Binder variants against the Xcc1710-like domain-containing protein

The target is an Xcc1710-like domain-containing protein from Neisseriales.

Target sequence: MKMHQALGQGKNLFTGYGEGHVLINAERHDGNLIVTPDSVQPWGVADFSSLAESHFNMLLDLQPELVLFGSGASLRFFHPRLMAALVNAGIGVDVMDTQAACRTFNILMAEDRRVVAAILAI

Starting minibinder sequence: MPTAEEGLAMIREIKRILPKYEPMYRGLMDRWTDVLENGDDQEEFEQAIREIVDLYNVALQYEARQ

The two are predicted to dock like this:
Amino acid sequence: MKMHQALGQGKNLFTGYGEGHVLINAERHDGNLIVTPDSVQPWGVADFSSLAESHFNMLLDLQPELVLFGSGASLRFFHPRLMAALVNAGIGVDVMDTQAACRTFNILMAEDRRVVAAILAI
Amino acid sequence: MPTAEEGLAMIREIKRILPKYEPMYRGLMDRWTDVLENGDDQEEFEQAIREIVDLYNVALQYEARQ
């Protein structure tokens, strides 16, 4: 069997989380984030109540196969209209708390899919 | 507190109101259904009910704005 260690090198994996932050490849990242297999960037959303269509529409530019939304420390549901553009483009969106999003992201990375995690900090 | 039967009825209503969004909640709905039908843990039951009620309220808001 070929070893794909070099192909997995440099890929983002969540290695922990805490109040206000996550650990990605053992490095601390604060605040609300967009995490792709090879990048981490601020999400530019203030909090759950401030979510707007533009925050989801920007994810289209990342060409995700699947979006994981992490709602923070507890499961919270935003109005489905906010993700209409993603749904209309055929992009799946899964809603979960942020801890679950971290775990799910890692699982999907093992399947070599272009997953994007859009998470609110715990 | 809603009963298991009332919780299952809310799940059916969520599916009726949000049919094109069902894939995004499918995992949650499967877990909720299992907890309501087969679970024996009161804390797990209460948590599932709270989550179902929350999404049900979102579904009602969505339906009202159509």

All structures and binding effects described here are model predictions, not experimental measurements.

1. The starting design is the first template, the best design so far, on which each variant is built. Its Leu28 rests on target Leu75 and Phe77, and its Asp54 on Phe77. If L28F+D54P is made, the binder is predicted to bind far worse. No reliable complex emerges. Proline probably disrupts the binder's third helix, though its effect cannot be separated from that of Phe28.

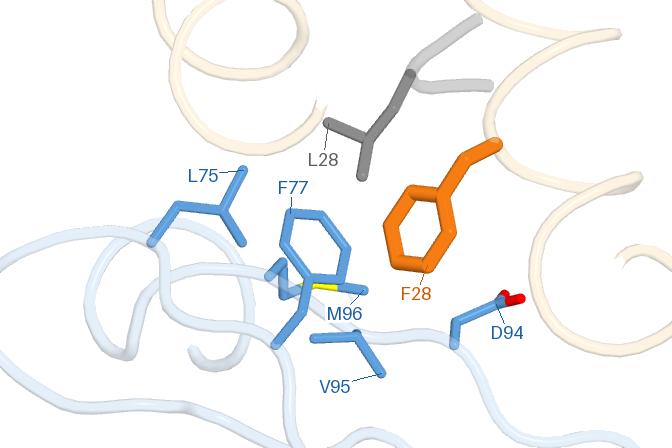
L28F beside target Leu75, Phe77 and Val95, with the old side chain in gray, the new one in orange and target residues in blue. Throughout, dashed lines are the polar contacts of just the one model drawn; the text follows the consensus of the predictions, so the two can differ.

2. Binder Tyr21 reaches from a loop to target Pro80, Met83 and Val87, while binder Trp32 meets target Phe77. Y21W+W32A, compared with the template, is predicted to reduce affinity sharply. The binder's placement becomes uncertain. Tryptophan may be too bulky at 21, and alanine removes a ring that helped cover Phe77.

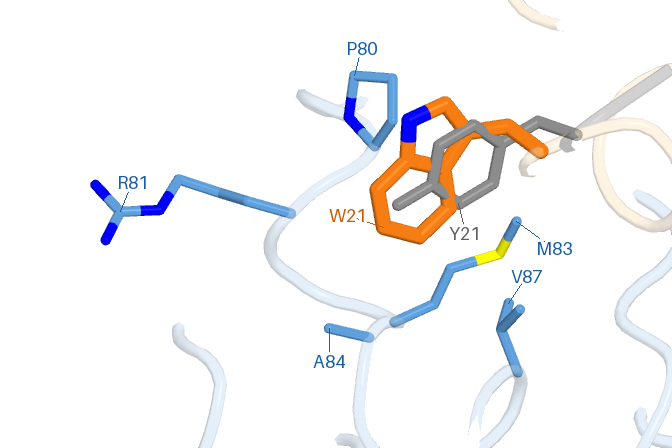
Y21W with target Pro80, Met83 and Val87.

3. Binder Tyr25, in the second helix, has no consistent target contact, whereas Asp54 lies against target Phe77. Incorporating Y25T+D54S is expected to reduce affinity greatly. There is no dependable pose to inspect. Threonine and serine are both modest helix formers, so the cost may lie partly in the binder's own fold.

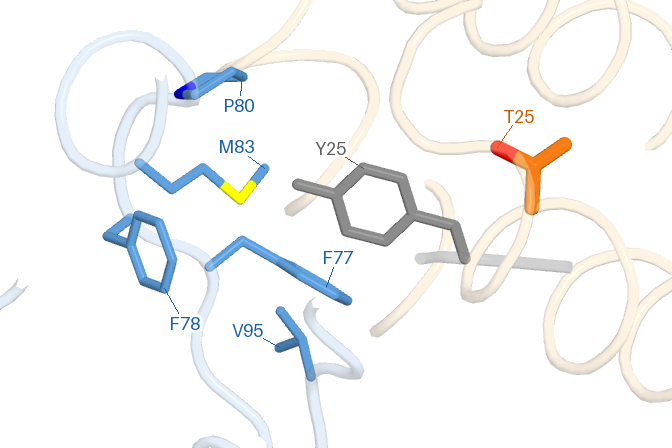
Y25T overlaid on the template's pose, near target Phe77, Phe78, Pro80 and Met83.

4. L28M+L55W changes two binder leucines that touch target Phe77, with Leu28 also reaching target Leu75. This variant is modelled as binding much more weakly than the template. Its contacts are unresolved, but a tryptophan at 55 could crowd the space that receives the Phe77 ring.

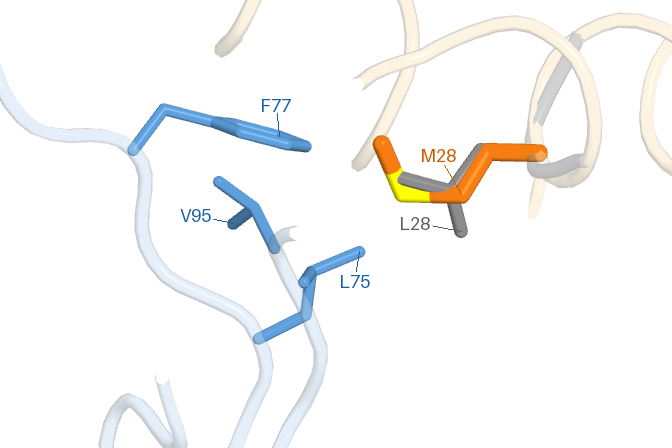
L28M overlaid on the template's pose, with target Leu75, Phe77 and Val95.

5. Binder Met24 sits among target Phe78, Met83 and Val95, and binder Tyr62 covers target His79 and Pro80. Relative to the template, M24Y+Y62F weakens the predicted association. Tyr24 keeps Met83 but shifts to target Val87, Gly92 and Val93, and hydrogen-bonds to the backbone of target Ile91. Phe62 retains only His79. The rigid ring at 24 apparently cannot settle where flexible methionine does, and the lost Pro80 contact may add to the cost.

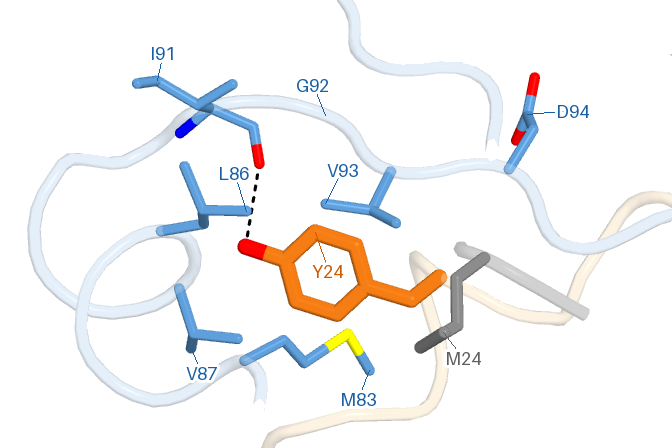
M24Y among target Met83, Val87, Ile91, Gly92 and Val93.

6. In the binder, Pro23 grazes target Asp94 and Glu51 leans on target Leu75. The predicted effect of P23R+E51M on affinity is strongly detrimental. No convincing binding mode is found. Arginine near an aspartate and methionine near a leucine both look chemically reasonable, and the contacts do not explain the result.

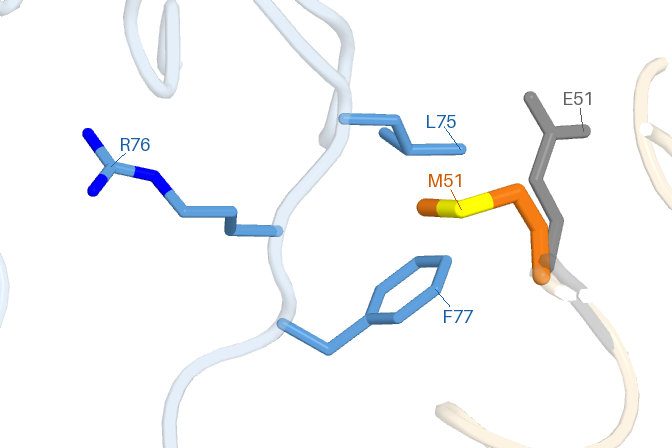
E51M overlaid on the template's pose, beside target Leu75, Arg76 and Phe77.

7. Binder Tyr21 covers target Pro80, Met83 and Val87, and binder Leu28 touches target Leu75 and Phe77. If Y21R+L28S is made, the binder is expected to bind far worse. It cannot be placed with confidence. A charged side chain probably suits the nonpolar patch opposite position 21 poorly, while serine's share of the loss is unknown.

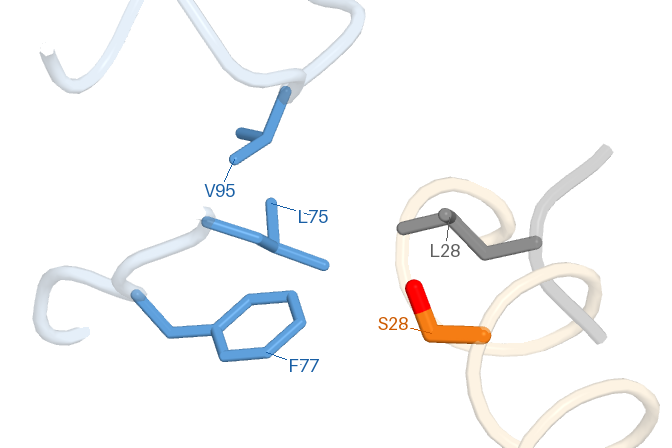
L28S with target Leu75, Phe77 and Val95.

8. In the binder's third helix, Glu43 makes no lasting target contact and Gln61 only brushes target His79. E43G+Q61D, compared with the template, is predicted to enhance affinity greatly. Asp61 hydrogen-bonds to His79, Gly43 has no steady partner, and binder Trp32 and Asp54 lose their packing against target Phe77. The carboxylate may help anchor the histidine's loop, although neither mutation is tested alone. Both are carried forward in the new template.

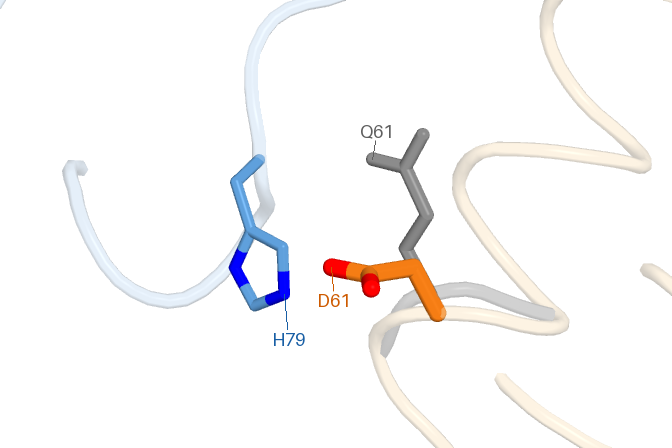
Q61D beside target His79.

9. In this template, Tyr25 lightly touches target Phe77, and Tyr62 lies over target His79 and Pro80. Incorporating Y25L+Y62I is predicted to reduce affinity severely. The model finds no trustworthy arrangement of the two chains. Branched isoleucine is probably a poor substitute for a flat ring against the histidine and proline.

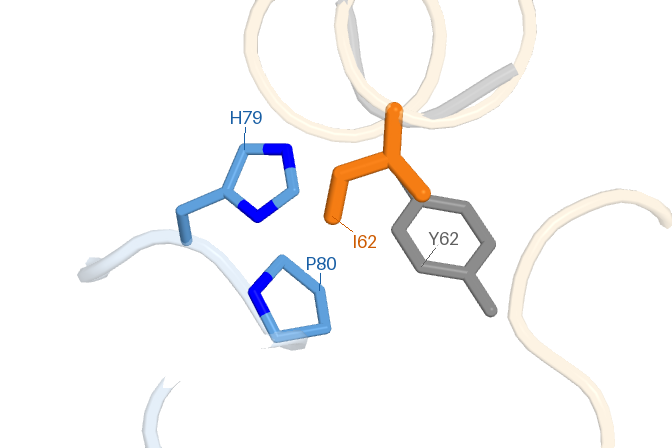
Y62I overlaid on the template's pose, with target His79 and Pro80.

10. Y21I+D61S replaces the binder's Tyr21, which contacts target Pro80, Met83 and Val87, and its Asp61, which hydrogen-bonds to target His79. This variant is computed to bind far more weakly than the template. Its pose is uncertain. Isoleucine may span less of the nonpolar patch than a six-membered ring, and serine may be too short to reach His79.

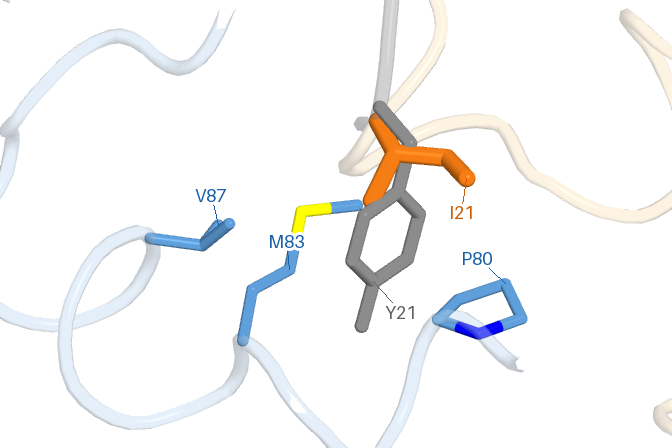
Y21I with target Pro80, Met83 and Val87.

11. Binder Glu51 rests against target Leu75, and binder Tyr21 against target Pro80, Met83 and Val87. Relative to the template, Y21W+E51I greatly weakens the modelled association. No well-defined complex results. Trp21 fares poorly here even with binder Trp32 intact, which suggests that the larger ring is itself a problem, though Ile51 could also contribute.

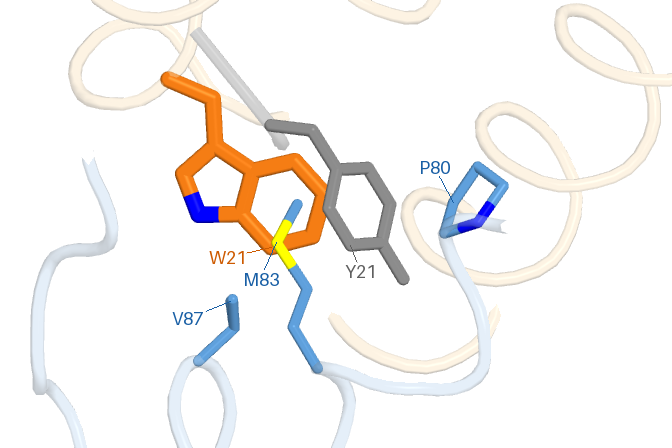
Y21W facing target Pro80, Met83 and Val87.

12. Binder Leu18, in a loop, touches target Pro80, while binder Asp54 now only skims target Arg76 and Phe77. The expected effect of L18M+D54M on affinity is detrimental. Met18 keeps Pro80, Met54 lies against target Leu75, Arg76 and Phe77, and binder Trp32 regains Phe77. However, binder Met24 loses its contact with Phe77, and binder Arg26 loses a salt bridge to target Asp94. The added local packing seems not to repay these losses elsewhere.

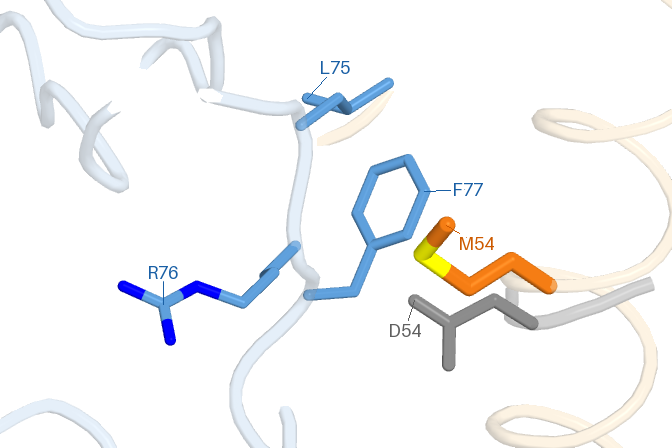
D54M alongside target Leu75, Arg76 and Phe77.

13. Binder Lys20 has a marginal contact with target Val87, and binder Leu28 sits against target Leu75 and Phe77. K20E+L28Y, compared with the template, is predicted to reduce affinity steeply. Glu20 has no regular contact. Tyr28 keeps leucine's partners and hydrogen-bonds to the backbone of target Val95, and binder Trp32 returns to Phe77. Yet binder Pro23 leaves target Gly92, and binder Met24 leaves target Phe77 and Pro80, so the bulky ring may displace the start of the second helix.

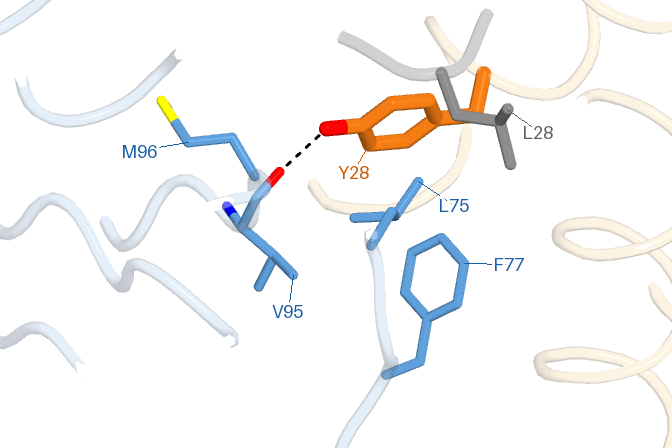
L28Y with target Leu75, Phe77, Val95 and Met96.

14. Binder Leu18 and Tyr62 both touch target Pro80, and Tyr62 also meets target His79. Incorporating L18A+Y62R is expected to reduce affinity by a wide margin. No credible pose is obtained. The pair probably strips cover from Pro80, and the new arginine may be repelled by target Arg81.

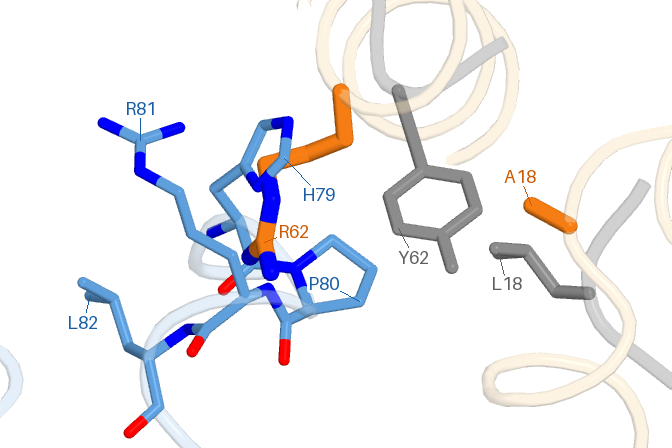
L18A+Y62R overlaid on the template's pose, near target His79, Pro80, Arg81 and Leu82.

15. L28N+V35I alters the binder's second helix, where Leu28 contacts target Leu75 and Phe77 and Val35 has no steady target partner. This variant is predicted to bind more strongly than the template. Asn28 trades leucine's packing for a hydrogen bond to the backbone of target Val95, Ile35 still has no partner, and binder Trp32 and Asp54 close back onto Phe77. A compact amide plausibly reaches the target strand without tyrosine's bulk, though an indirect contribution from Ile35 is possible. Both mutations join the template.

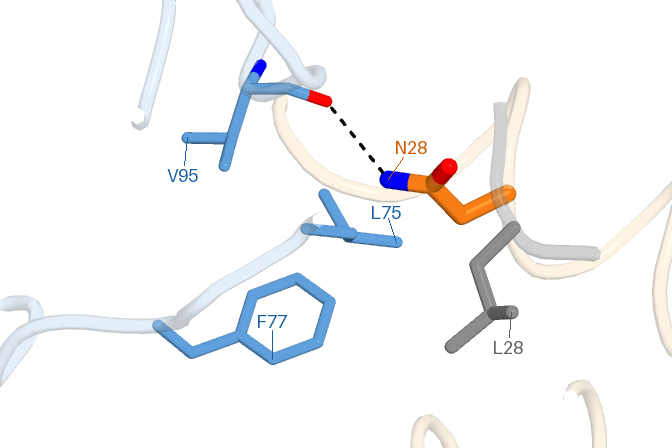
L28N with target Leu75, Phe77 and Val95.

16. On the binder's third helix, Glu51 contacts target Leu75 and Leu55 contacts target Phe77. Relative to the template, E51K+L55K drastically weakens the predicted association. The bound arrangement is unresolved. Two lysines would likely be costly to bury against these nonpolar residues, particularly with target Arg76 in the same loop.

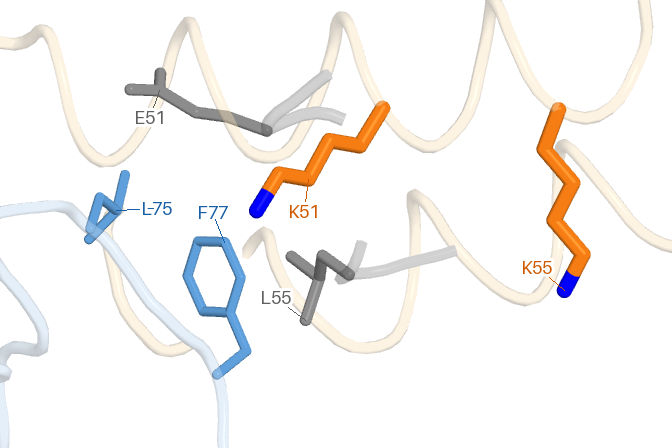
E51K+L55K overlaid on the template's pose, beside target Leu75 and Phe77.

17. Binder Met24 now nestles among target Phe78, Pro80, Met83, Val93 and Val95, and shares a backbone hydrogen bond with Val95. Binder Asp61 only grazes target His79 in this template. The computed effect of M24Y+D61A on affinity is highly detrimental. Tyr24 touches just target Met83, Val87 and Val93, without the backbone bond. Ala61 still grazes His79, and binder Tyr62 loses Pro80. As in variant 5, tyrosine seems unable to occupy methionine's site.

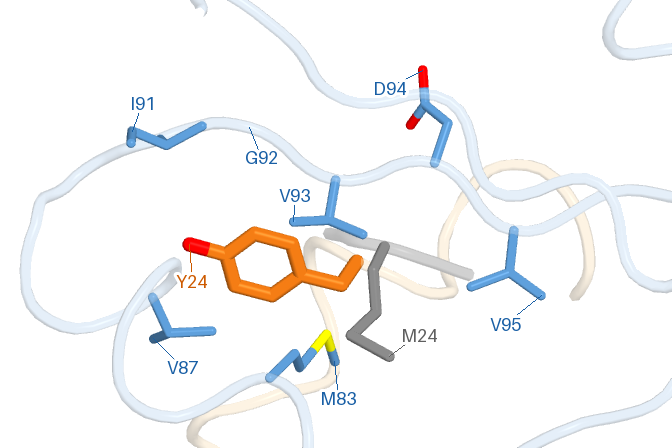
M24Y among target Met83, Val87, Val93 and Val95.

18. Binder Tyr21 now lies on target Pro80 and Val87, and binder Glu51 remains on target Leu75. If Y21W+E51F is made, the binder is predicted to bind much worse. Trp21 contacts Pro80 and target Met83 and hydrogen-bonds to the Pro80 backbone, but gives up Val87. Phe51 keeps Leu75. Binder Asp54 and Val58 lose target Phe77, and binder Tyr62 loses Pro80, suggesting that one or both larger rings push the third helix out of position.

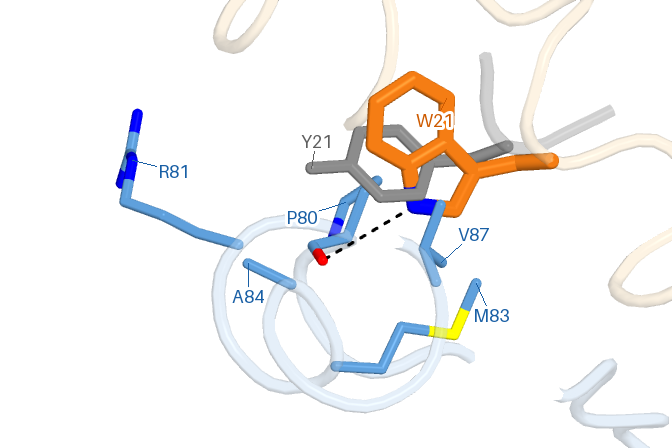
Y21W with target Pro80, Arg81, Met83, Ala84 and Val87.

19. Binder Arg65 sits close to the like charge of target Arg81, while binder Tyr21 touches target Pro80 and Val87. Y21F+R65D, compared with the template, is predicted to enhance affinity. Phe21 keeps both contacts and adds target Met83. Asp65 forms a salt bridge with Arg81 and a hydrogen bond to target His79. Turning repulsion into attraction and presenting a wholly nonpolar ring may both help, but their shares are unknown. Both mutations are kept.

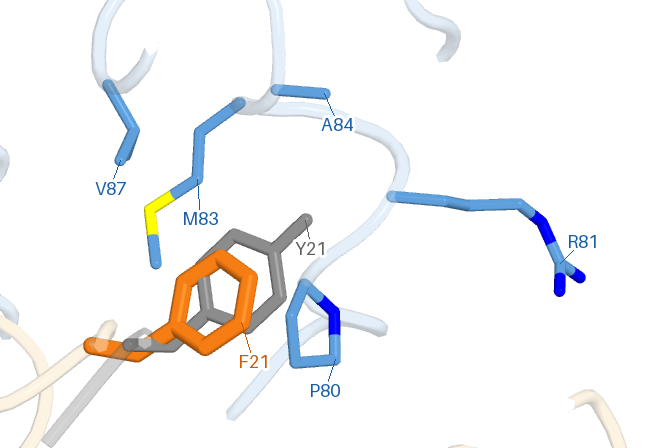
Y21F with target Pro80, Arg81, Met83, Ala84 and Val87.

Variant 19 is the best design overall. It differs from the start by Y21F+L28N+V35I+E43G+Q61D+R65D, has a confidently modelled interface and is predicted to bind far better.

Final binder sequence: MPTAEEGLAMIREIKRILPKFEPMYRGNMDRWTDILENGDDQGEFEQAIREIVDLYNVALDYEADQ

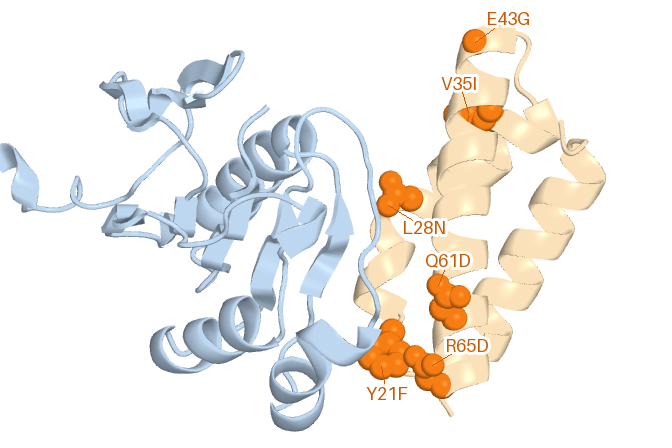
The whole final complex, with the target in pale blue, the binder in pale orange and the side chains that differ from the start as orange spheres.

The predictions favor a binder that wraps the target loop from Leu75 to His79 and the adjoining Pro80 in closely fitted side chains. Binder Trp32, Asp54, Leu55 and Val58 surround target Phe77, with Asp54 also hydrogen-bonding to its backbone, and binder Glu51 rests on target Leu75. A flexible methionine at binder position 24 reaches target Phe77, Phe78, Pro80, Met83 and Val95. Rings flank target Pro80, with phenylalanine favored at binder position 21 and tyrosine retained at 62.

Around this core, the models favor matched polar partners: binder Asn28 for the backbone of target Val95, binder Arg26 for target Asp94, and binder Asp65 for target His79 and Arg81. Binder Asp61 belongs to the pair with the largest predicted gain, although its hydrogen bond does not persist in the final model.

The predictions argue against tryptophan, isoleucine or arginine at binder position 21, tyrosine at 24, aromatic rings at 28, replacing Tyr62, proline within the third helix, and positive charge facing target Leu75, Phe77 or Arg81. Because every variant changes two residues, these preferences are inferences. In these models, a larger side chain that gains local contacts tends to lose overall when it loosens the rest of the interface.